The target is a MaoC-like domain-containing protein.

Target sequence: MNIYKFEELSVGLKKSFEIKITETMMSDFCKLSSDINPLHTSEDYAKQAGFQSRVVYGQLVASFYSTLVGVHLPGKYAILQGIDTKFNKPVFVGDTLCIEGEISFKHDNFKLIEIKAKIRNQEKKKVSGAKITVGLLG

Starting nanobody, numbered sequentially along the chain: QVQLQESGGGLVQAGGSLRLSCAVSGIAASKANIYWYRQAPGKQRELVAIILSAGIIKYADSAKGRFTISRDNTKNTVYLQMDNLKPEDTAVYYCNARKFYDQYWGQGTQVTVSS

The two are predicted to dock like this:
């Protein structure tokens, strides 16, 4: 877990991490969210809808923006104050995602940063993007 | 295309009030972070007030207690109510919208506070 103080943050600072999407993550997110939609739970339904397999929840993919902010950039002192997210491509179980964030704005008087974030799959294709507004406690 | 248009500036006596408007088109103001900046002649642009998409509001120290930012979602407009104006508040006031990877600027509205 990183521990950036506000003064240590600068525009252009980047952090990234990788995560592999597992079947356990799918079942845990289904249980947690109560989202039983067959797009996420039925292979036959998803294939009839034109996907190669059950589609990973967009919000499960987006949950890793919380990891980006709370663990990596800025880490411990982060308070997530807003997120604007788009989903560009479907994600499937077994995909390896690279989550990258870069500080795009810093407001010294407000202890506030904005992070331009993106998620790419193992084929380097963008599956999601976000702008994340983060306040700092320390 | 996204456009921001400031209005409501003008000449006012010290101690007076003005309400600035930032009319937003092409995006929902409620889904953007909206910033009010000002720039006095010969000075750098400074941030005055913020309303985040989530509704969190922040003010610069120079604005606290005198300025109020608000958003009207039905009119897609953000306001800056400025009370107890001082000559040092004289500046061009700009709104700035930040949504996703993009940002947008208005052209500004002049505020002049006479003593």
């Amino acid at each position: 877990m990183n521990i950036y103080k506000f003064e240590e943050l600068s525009v252009g600072l980047k952090k990234s991490f990788e995560i592999k999407i597992t079947e356990t993550m799918m079942s845990d997110f289904c249980k947690l969210s109560s989202d039983i939609n067959p797009l996420h739970t039925s292979e036959d339904y998803a294939k009839q809808a034109g996907f190669q397999s059950r589609v990973v929840y967009g919000q499960l993919v987006a949950s890793f923006y919380s990891t980006l902010v709370g663990v990596h950039l800025p880490g411990k002192y982060a308070i997530l104050q807003g997120i604007d997210t788009k989903f560009n491509k479907p994600v499937f179980v077994g995909d390896t995602l690279c989550i990258e964030g870069e500080i795009s704005f810093k407001h010294d008087n407000f202890k506030l940063i904005e992070i331009k974030a993106k998620i790419r799959n193992q084929e380097k294709k963008k599956v999601s993007g976000a702008k994340i507004t983060v306040g700092l406690l320390g | 295309q996204v456009q921001l248009q400031e209005s409501g500036g003008g000449l006012v006596q010290a101690g007076g009030s003005l309400r600035l408007s930032c009319a937003v088109s092409g995006i929902a103001a409620s889904k953007a972070n909206i910033y009010w900046y000002r720039q006095a002649p010969g000075k750098q642009r400074e941030l005055v007030a913020i309303i985040l998409s989530a509704g969190i509001i922040k003010y610069a120290d120079s604005a606290k207690g005198r300025f109020t930012i608000s958003r009207d979602n039905t009119k897609n407009t953000v306001y800056l109510q400025m009370d107890n104006l001082k000559p040092e508040d004289t500046a061009v006031y700009y709104c700035n919208a930040r949504k996703f990877y993009d940002q947008y600027w208005g052209q500004g509205t002049q505020v002049t506070v006479s003593s």

Nothing was measured in a lab: every structure and outcome below came from computational prediction.

## Design 1: position 101

The edit p.Tyr101Phe in the binder's CDR3 likely made a poorer binder than the starting design, which remained the reference. Tyr101 had rested against target Lys116 and hydrogen-bonded to the backbone of target Ala117. The variant could not be placed reliably, but phenylalanine lacks only the hydroxyl, suggesting that this bond mattered.

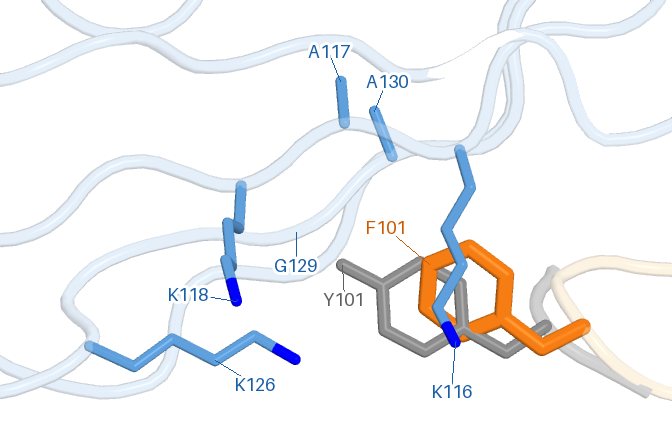
The p.Tyr101Phe edit, with the old side chain gray, the new one orange and target residues, including Lys116 and Ala117, blue. Dashes in these pictures mark polar contacts in a single prediction; the text follows the consensus of the predictions, so the two can differ.

## Design 2: position 33

With p.Asn33Asp in CDR1, binding was expected to increase greatly over the reference. Aspartate kept asparagine's hydrogen bond to target Thr133 and added a salt bridge to target Lys131, which probably outweighed repulsion from nearby target Glu114. Elsewhere, binder Lys58 gained a hydrogen bond to target Gln81, while binder Arg98 lost its backbone bond to target Lys131. This design became the reference.

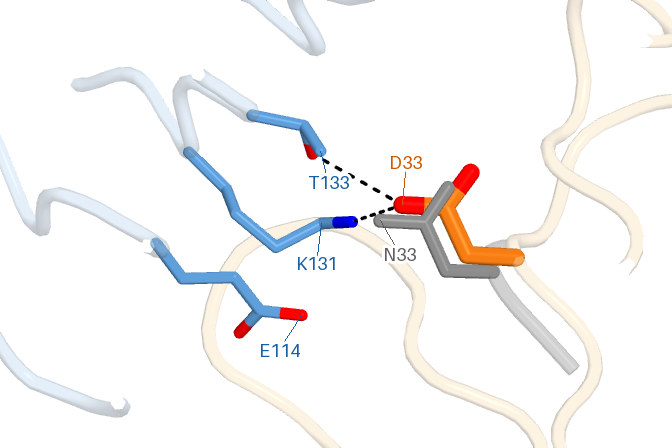
The p.Asn33Asp edit with target Glu114, Lys131 and Thr133.

## Design 3: position 98

Relative to the reference, p.Arg98Thr in CDR3 was predicted to strongly disfavor complex formation and was dropped. Arginine had lain against target Phe105 and Glu114, forming a salt bridge with the latter. No dependable pose emerged; short, neutral threonine presumably supplied neither the reach nor the charge.

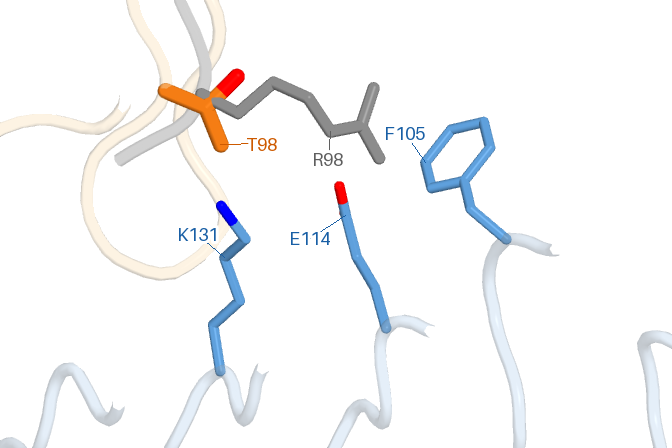
The p.Arg98Thr edit with target Phe105, Glu114 and Lys131.

## Design 4: position 56

For predicted binding, p.Ile56Leu in CDR2 was a probable wash, and the reference kept isoleucine. Both isomers leaned on target Gln81, which apparently accepted either shape. Binder Tyr35 traded its contacts with target His107 for packing against target Phe105, and binder Lys58 lost its hydrogen bond to target Gln81, without evident net effect.

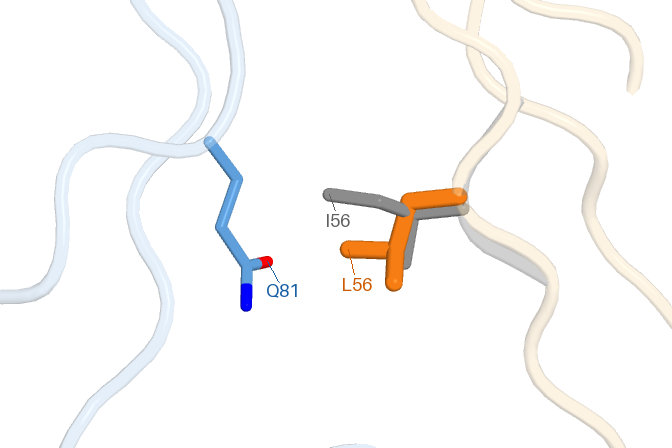
The p.Ile56Leu edit beside target Gln81.

## Design 5: position 100

Given p.Phe100Gln in CDR3, the design was expected to fall far short of the reference in binding and was set aside. Phenylalanine had covered target Asp84, Lys86, Gly129 and Ala130. Glutamine retained the main-chain hydrogen bond to target Asp84 and added a bond to that residue's backbone, but no longer covered Gly129 or Ala130. Binder Lys58 also lost its bond to target Gln81. An extra polar contact apparently could not replace a broad ring lying over small residues.

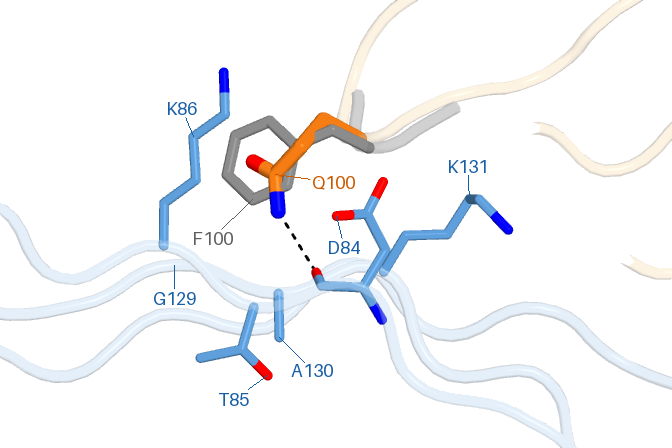
The p.Phe100Gln edit with target Asp84, Lys86, Gly129 and Ala130.

## Design 6: positions 58, 59 and 100

Together, p.Lys58Asp, p.Tyr59Trp and p.Phe100Trp likely made a much poorer binder than the reference, and none was kept. Binder Lys58 had engaged target Gln81, Phe110 and Leu112, binder Tyr59 had only grazed target Phe110, and binder Phe100 had covered the patch around target Gly129. The new complex was too uncertain to interpret. Charge reversal or bulkier rings could have hurt, but their effects were inseparable.

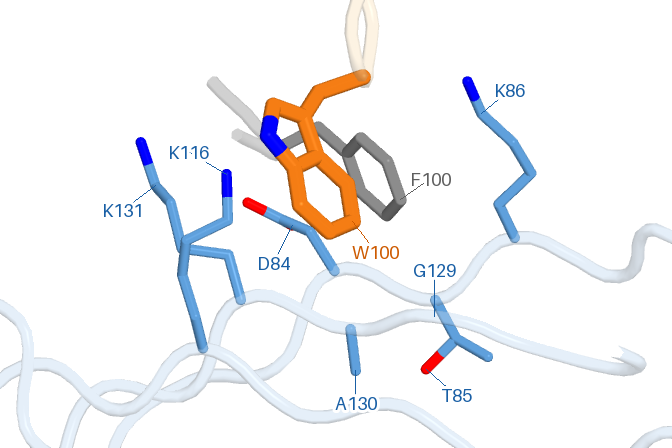
The p.Phe100Trp edit with target Asp84, Lys86, Gly129 and Ala130.

## Design 7: position 35

Once p.Tyr35Phe was made in CDR1, binding was expected to increase, and this design became the reference. Tyrosine had hydrogen-bonded to target His107 and Glu114 and rested on that histidine; phenylalanine instead met target Phe105. Binder Arg98 regained its backbone bond to target Lys131, while binder Lys58 left target Leu112. A hydroxyl must shed water to enter an interface, and this one's bonds may not have repaid that cost.

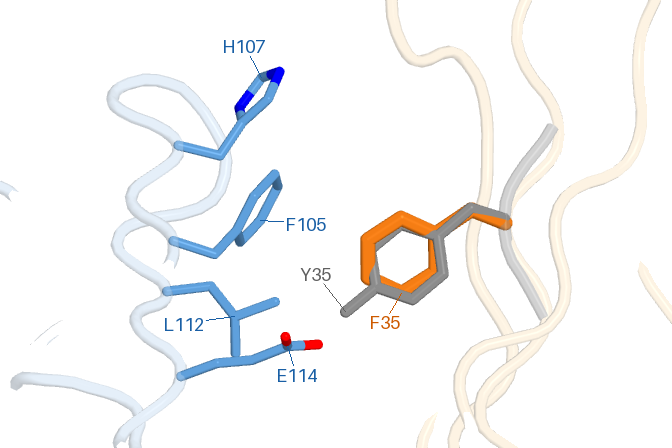
The p.Tyr35Phe edit with target Phe105, His107 and Glu114.

## Design 8: positions 29, 101 and 103

Relative to the reference, p.Ala29Val, p.Tyr101Trp and p.Gln103Asp seemed in the model to strongly disfavor complex formation, and all were dropped. Binder positions 29 and 103 had no consistent target contact before or after. Trp101 still lay against target Lys116, but hydrogen-bonded to the target backbone at Ala130 instead of Ala117. Binder Phe35 also lost contact with target Phe105. The larger ring may have fitted poorly, although it was not tested alone.

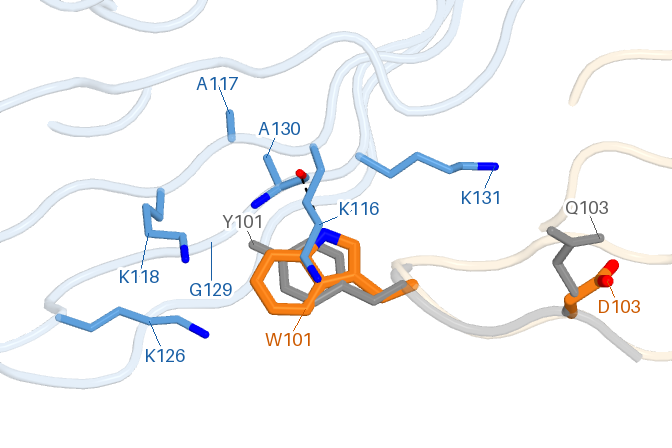
The p.Tyr101Trp and p.Gln103Asp edits with target Lys116, Ala117 and Ala130.

## Design 9: position 98

The edit p.Arg98Asn was a probable severe impairment to modelled binding, so the reference stood. Arginine had touched target Phe105, paired with target Glu114 and bonded through its backbone to target Lys131. The asparagine variant had no trustworthy placement. As with threonine, polarity alone seemed no substitute for a long, positive side chain.

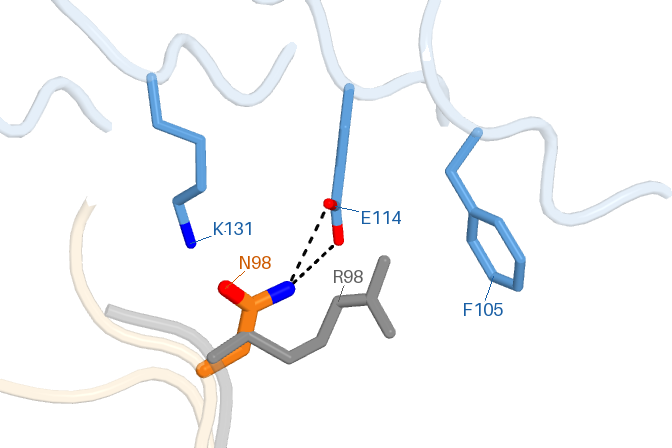
The p.Arg98Asn edit with target Phe105, Glu114 and Lys131.

## Design 10: position 100

Given p.Phe100Val, the design was expected to bind far less well than the reference and was discarded. Its position on the target was unresolved. Valine is hydrophobic but short and branched, so it probably could not span the target surface from Asp84 and Lys86 to Gly129 and Ala130 as phenylalanine had.

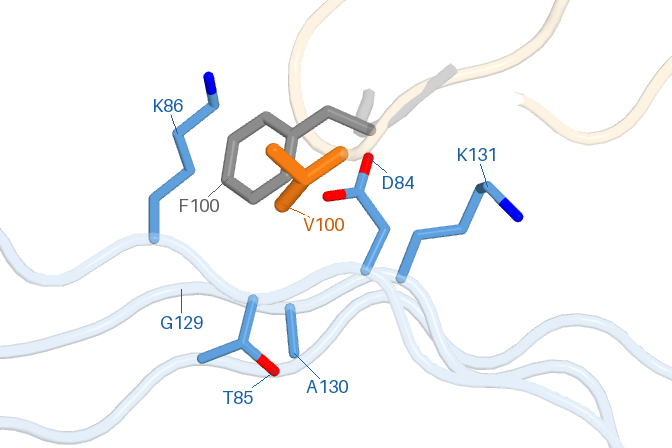
The p.Phe100Val edit with target Asp84, Lys86, Gly129 and Ala130.

## Design 11: position 33

Introducing p.Asp33Gln likely gave a much poorer binder than the reference, which kept aspartate. No reliable complex was predicted. Glutamine removed the charge that had paired with target Lys131, and its extra length may also have spoiled the hydrogen bond to target Thr133.

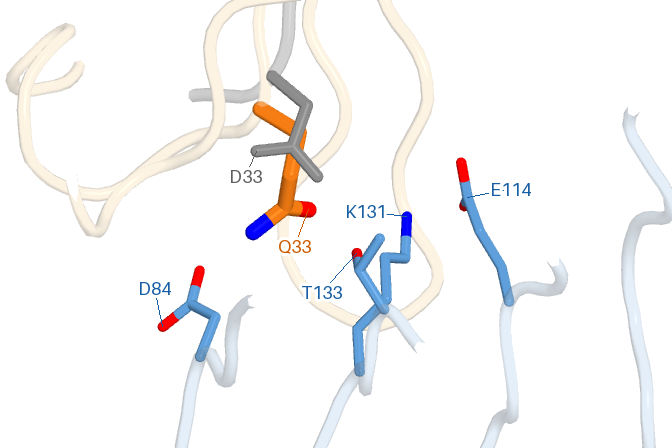
The p.Asp33Gln edit with target Glu114, Lys131 and Thr133.

## Design 12: positions 54, 57 and 59

With p.Ala54Thr, p.Ile57Leu and p.Tyr59Phe in CDR2, binding was expected to increase, and all three entered the reference. Alanine had only brushed target Gln81, whereas threonine's hydroxyl hydrogen-bonded to its backbone. Binder position 57 still lacked a lasting target contact, and position 59 still just skimmed target Phe110. The new bond was a plausible explanation, but no design isolated it, so the gain belonged to the set.

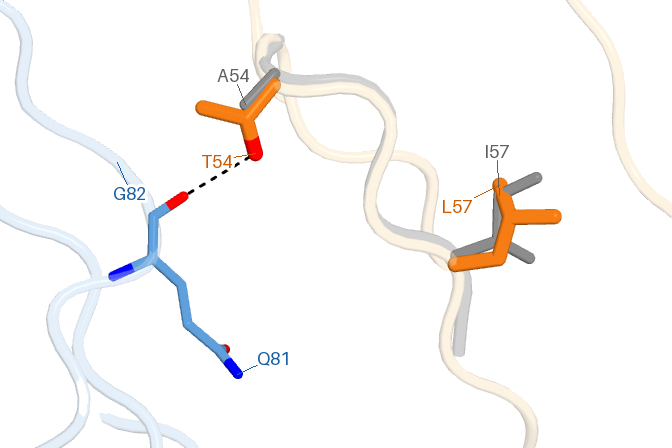
The p.Ala54Thr and p.Ile57Leu edits with target Gln81 and Gly82.

## Design 13: position 35

Relative to the reference, the reversion p.Phe35Tyr was predicted to disfavor complex formation and was not kept. Tyrosine preserved the contact with target Phe105 and restored a hydrogen bond to target Glu114, while binder Lys99 lost its packing against target Asp84. Since both rings reached Phe105 here, that contact alone could not explain the preference for phenylalanine. Again, the hydroxyl seemed to cost more than it returned.

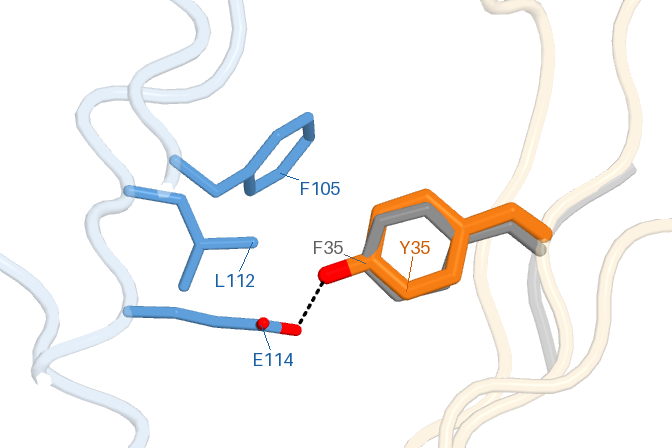
The p.Phe35Tyr edit with target Phe105, Leu112 and Glu114.

## Design 14: position 101

For computed binding, p.Tyr101Lys was a probable major impairment, leaving the reference unchanged. Tyrosine had nestled against target Lys116 and Ala130 while bonding to the backbone of target Ala117. The variant found no convincing pose. Lysine lacked the ring and hydroxyl, and its charge may have been unwelcome near target Lys116, Lys118 and Lys126.

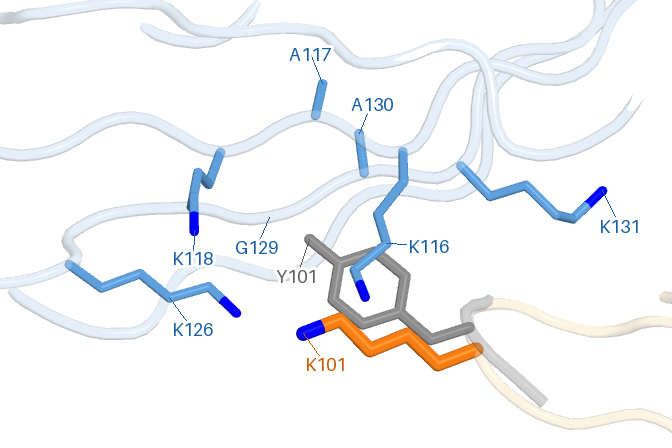
The p.Tyr101Lys edit with target Lys116, Ala117, Lys118 and Lys126.

## Design 15: positions 35, 59 and 101

Given p.Phe35Asp, p.Phe59Leu and p.Tyr101Thr, the design was expected to fall far below the reference in binding and was dropped. The edits removed the rings that had met target Phe105, grazed target Phe110 and rested on target Lys116, respectively. Lost packing and a new negative charge near target Glu114 were plausible causes, but the geometry was uncertain and no single edit could be blamed.

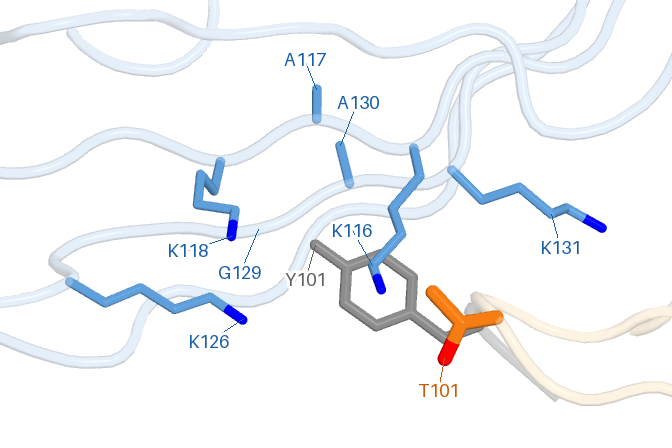
The p.Tyr101Thr edit with target Lys116, Ala117 and Ala130.

## Design 16: positions 33, 52 and 58

Combining p.Asp33Ser, p.Leu52Tyr and p.Lys58Ala likely produced a far poorer binder, and the reference stood. Serine could not form the salt bridge to target Lys131, tyrosine added bulk where leucine had touched target Thr133, and alanine lacked lysine's reach toward target Gln81 and Phe110. Any of these might have contributed, and the variant's own contacts could not be established.

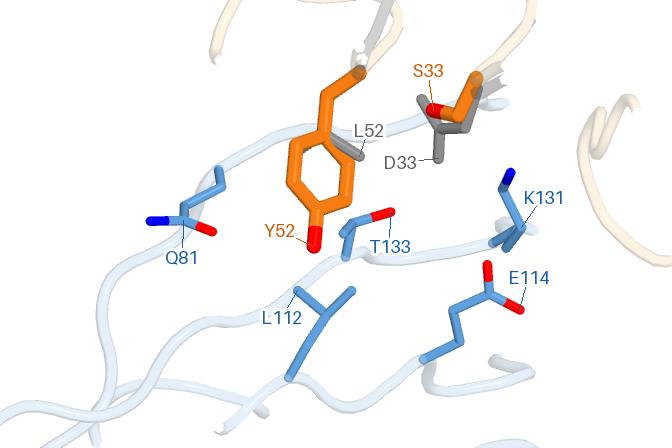
The p.Leu52Tyr and p.Asp33Ser edits, overlaid on the reference's pose, with target Gln81, Lys131 and Thr133.

## Design 17: position 33

With the reversion p.Asp33Asn, binding was expected to decrease relative to the reference, so aspartate stayed. Asparagine held the hydrogen bond to target Thr133 but gave up the salt bridge to target Lys131. The backbone bond to that lysine also passed from binder Arg98 to binder Phe100. Because aspartate and asparagine are nearly the same shape, the comparison pointed to charge as the advantage.

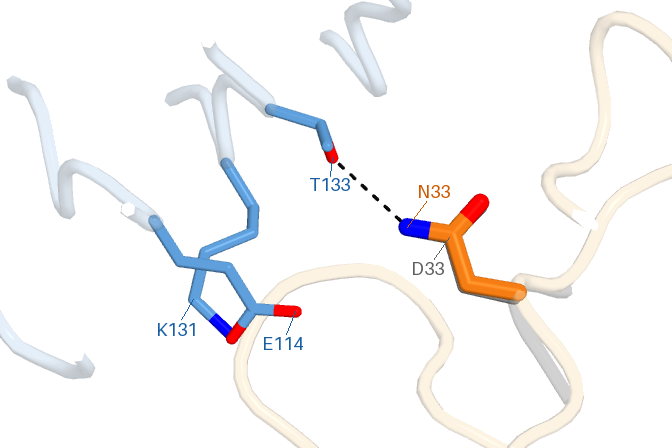
The p.Asp33Asn edit with target Glu114, Lys131 and Thr133.

## Design 18: position 58

Relative to the reference, p.Lys58Gly was predicted to strongly disfavor complex formation and was not adopted. Lysine had hydrogen-bonded to target Gln81 and lain along target Phe110; glycine retained only a faint touch of that ring. Binder Lys99 also lost its packing against target Asp84. The missing side chain probably accounted for the decline, perhaps along with greater backbone flexibility.

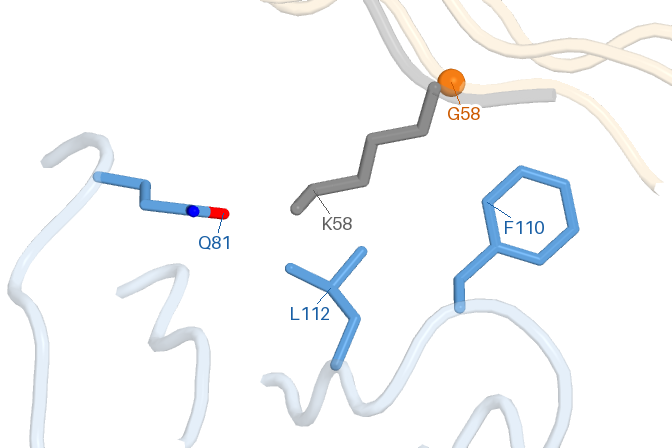
The p.Lys58Gly edit with target Gln81, Phe110 and Leu112.

## The final design and the target's preferences

Design 12 was the best overall and was predicted to bind far better than the start. It carried p.Asn33Asp, p.Tyr35Phe, p.Ala54Thr, p.Ile57Leu and p.Tyr59Phe.

Final sequence: QVQLQESGGGLVQAGGSLRLSCAVSGIAASKADIFWYRQAPGKQRELVAIILSTGILKFADSAKGRFTISRDNTKNTVYLQMDNLKPEDTAVYYCNARKFYDQYWGQGTQVTVSS

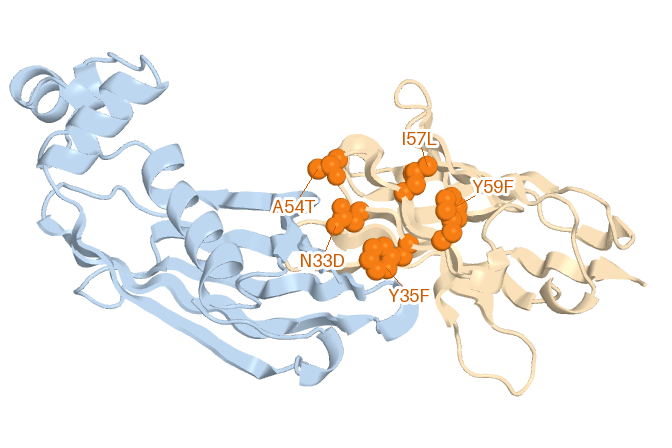
The whole final complex, with the target pale blue, the binder pale orange and side chains that differ from the start as orange spheres.

In CDR1, the predictions favored a short, negative side chain at position 33, reaching target Lys131 and Thr133, and phenylalanine over tyrosine at 35, beside target Phe105. In CDR3, they favored long, positive Arg98 against target Glu114, the flat ring of Phe100 over target Gly129 and Ala130, and Tyr101 with its hydroxyl bonded to the backbone of target Ala117.

In CDR2, they favored keeping Lys58 alongside target Gln81 and Phe110, accepted isoleucine or leucine at 56, and preferred Thr54, Leu57 and Phe59 as a group. Binder Leu47, Ile50 and Ala60 also met target Phe110, binder Leu52 touched target Thr133, and binder Lys99 paired with target Asp84, although none was tested individually.

The predictions argued against neutral amides at binder position 33, removing the side chain at 58, short neutral residues at 98, giving up the ring at 100, and replacing tyrosine at 101. They also gave no automatic reward for extra hydrogen bonds: at positions 35 and 100, a plain aromatic ring was favored over side chains that added them.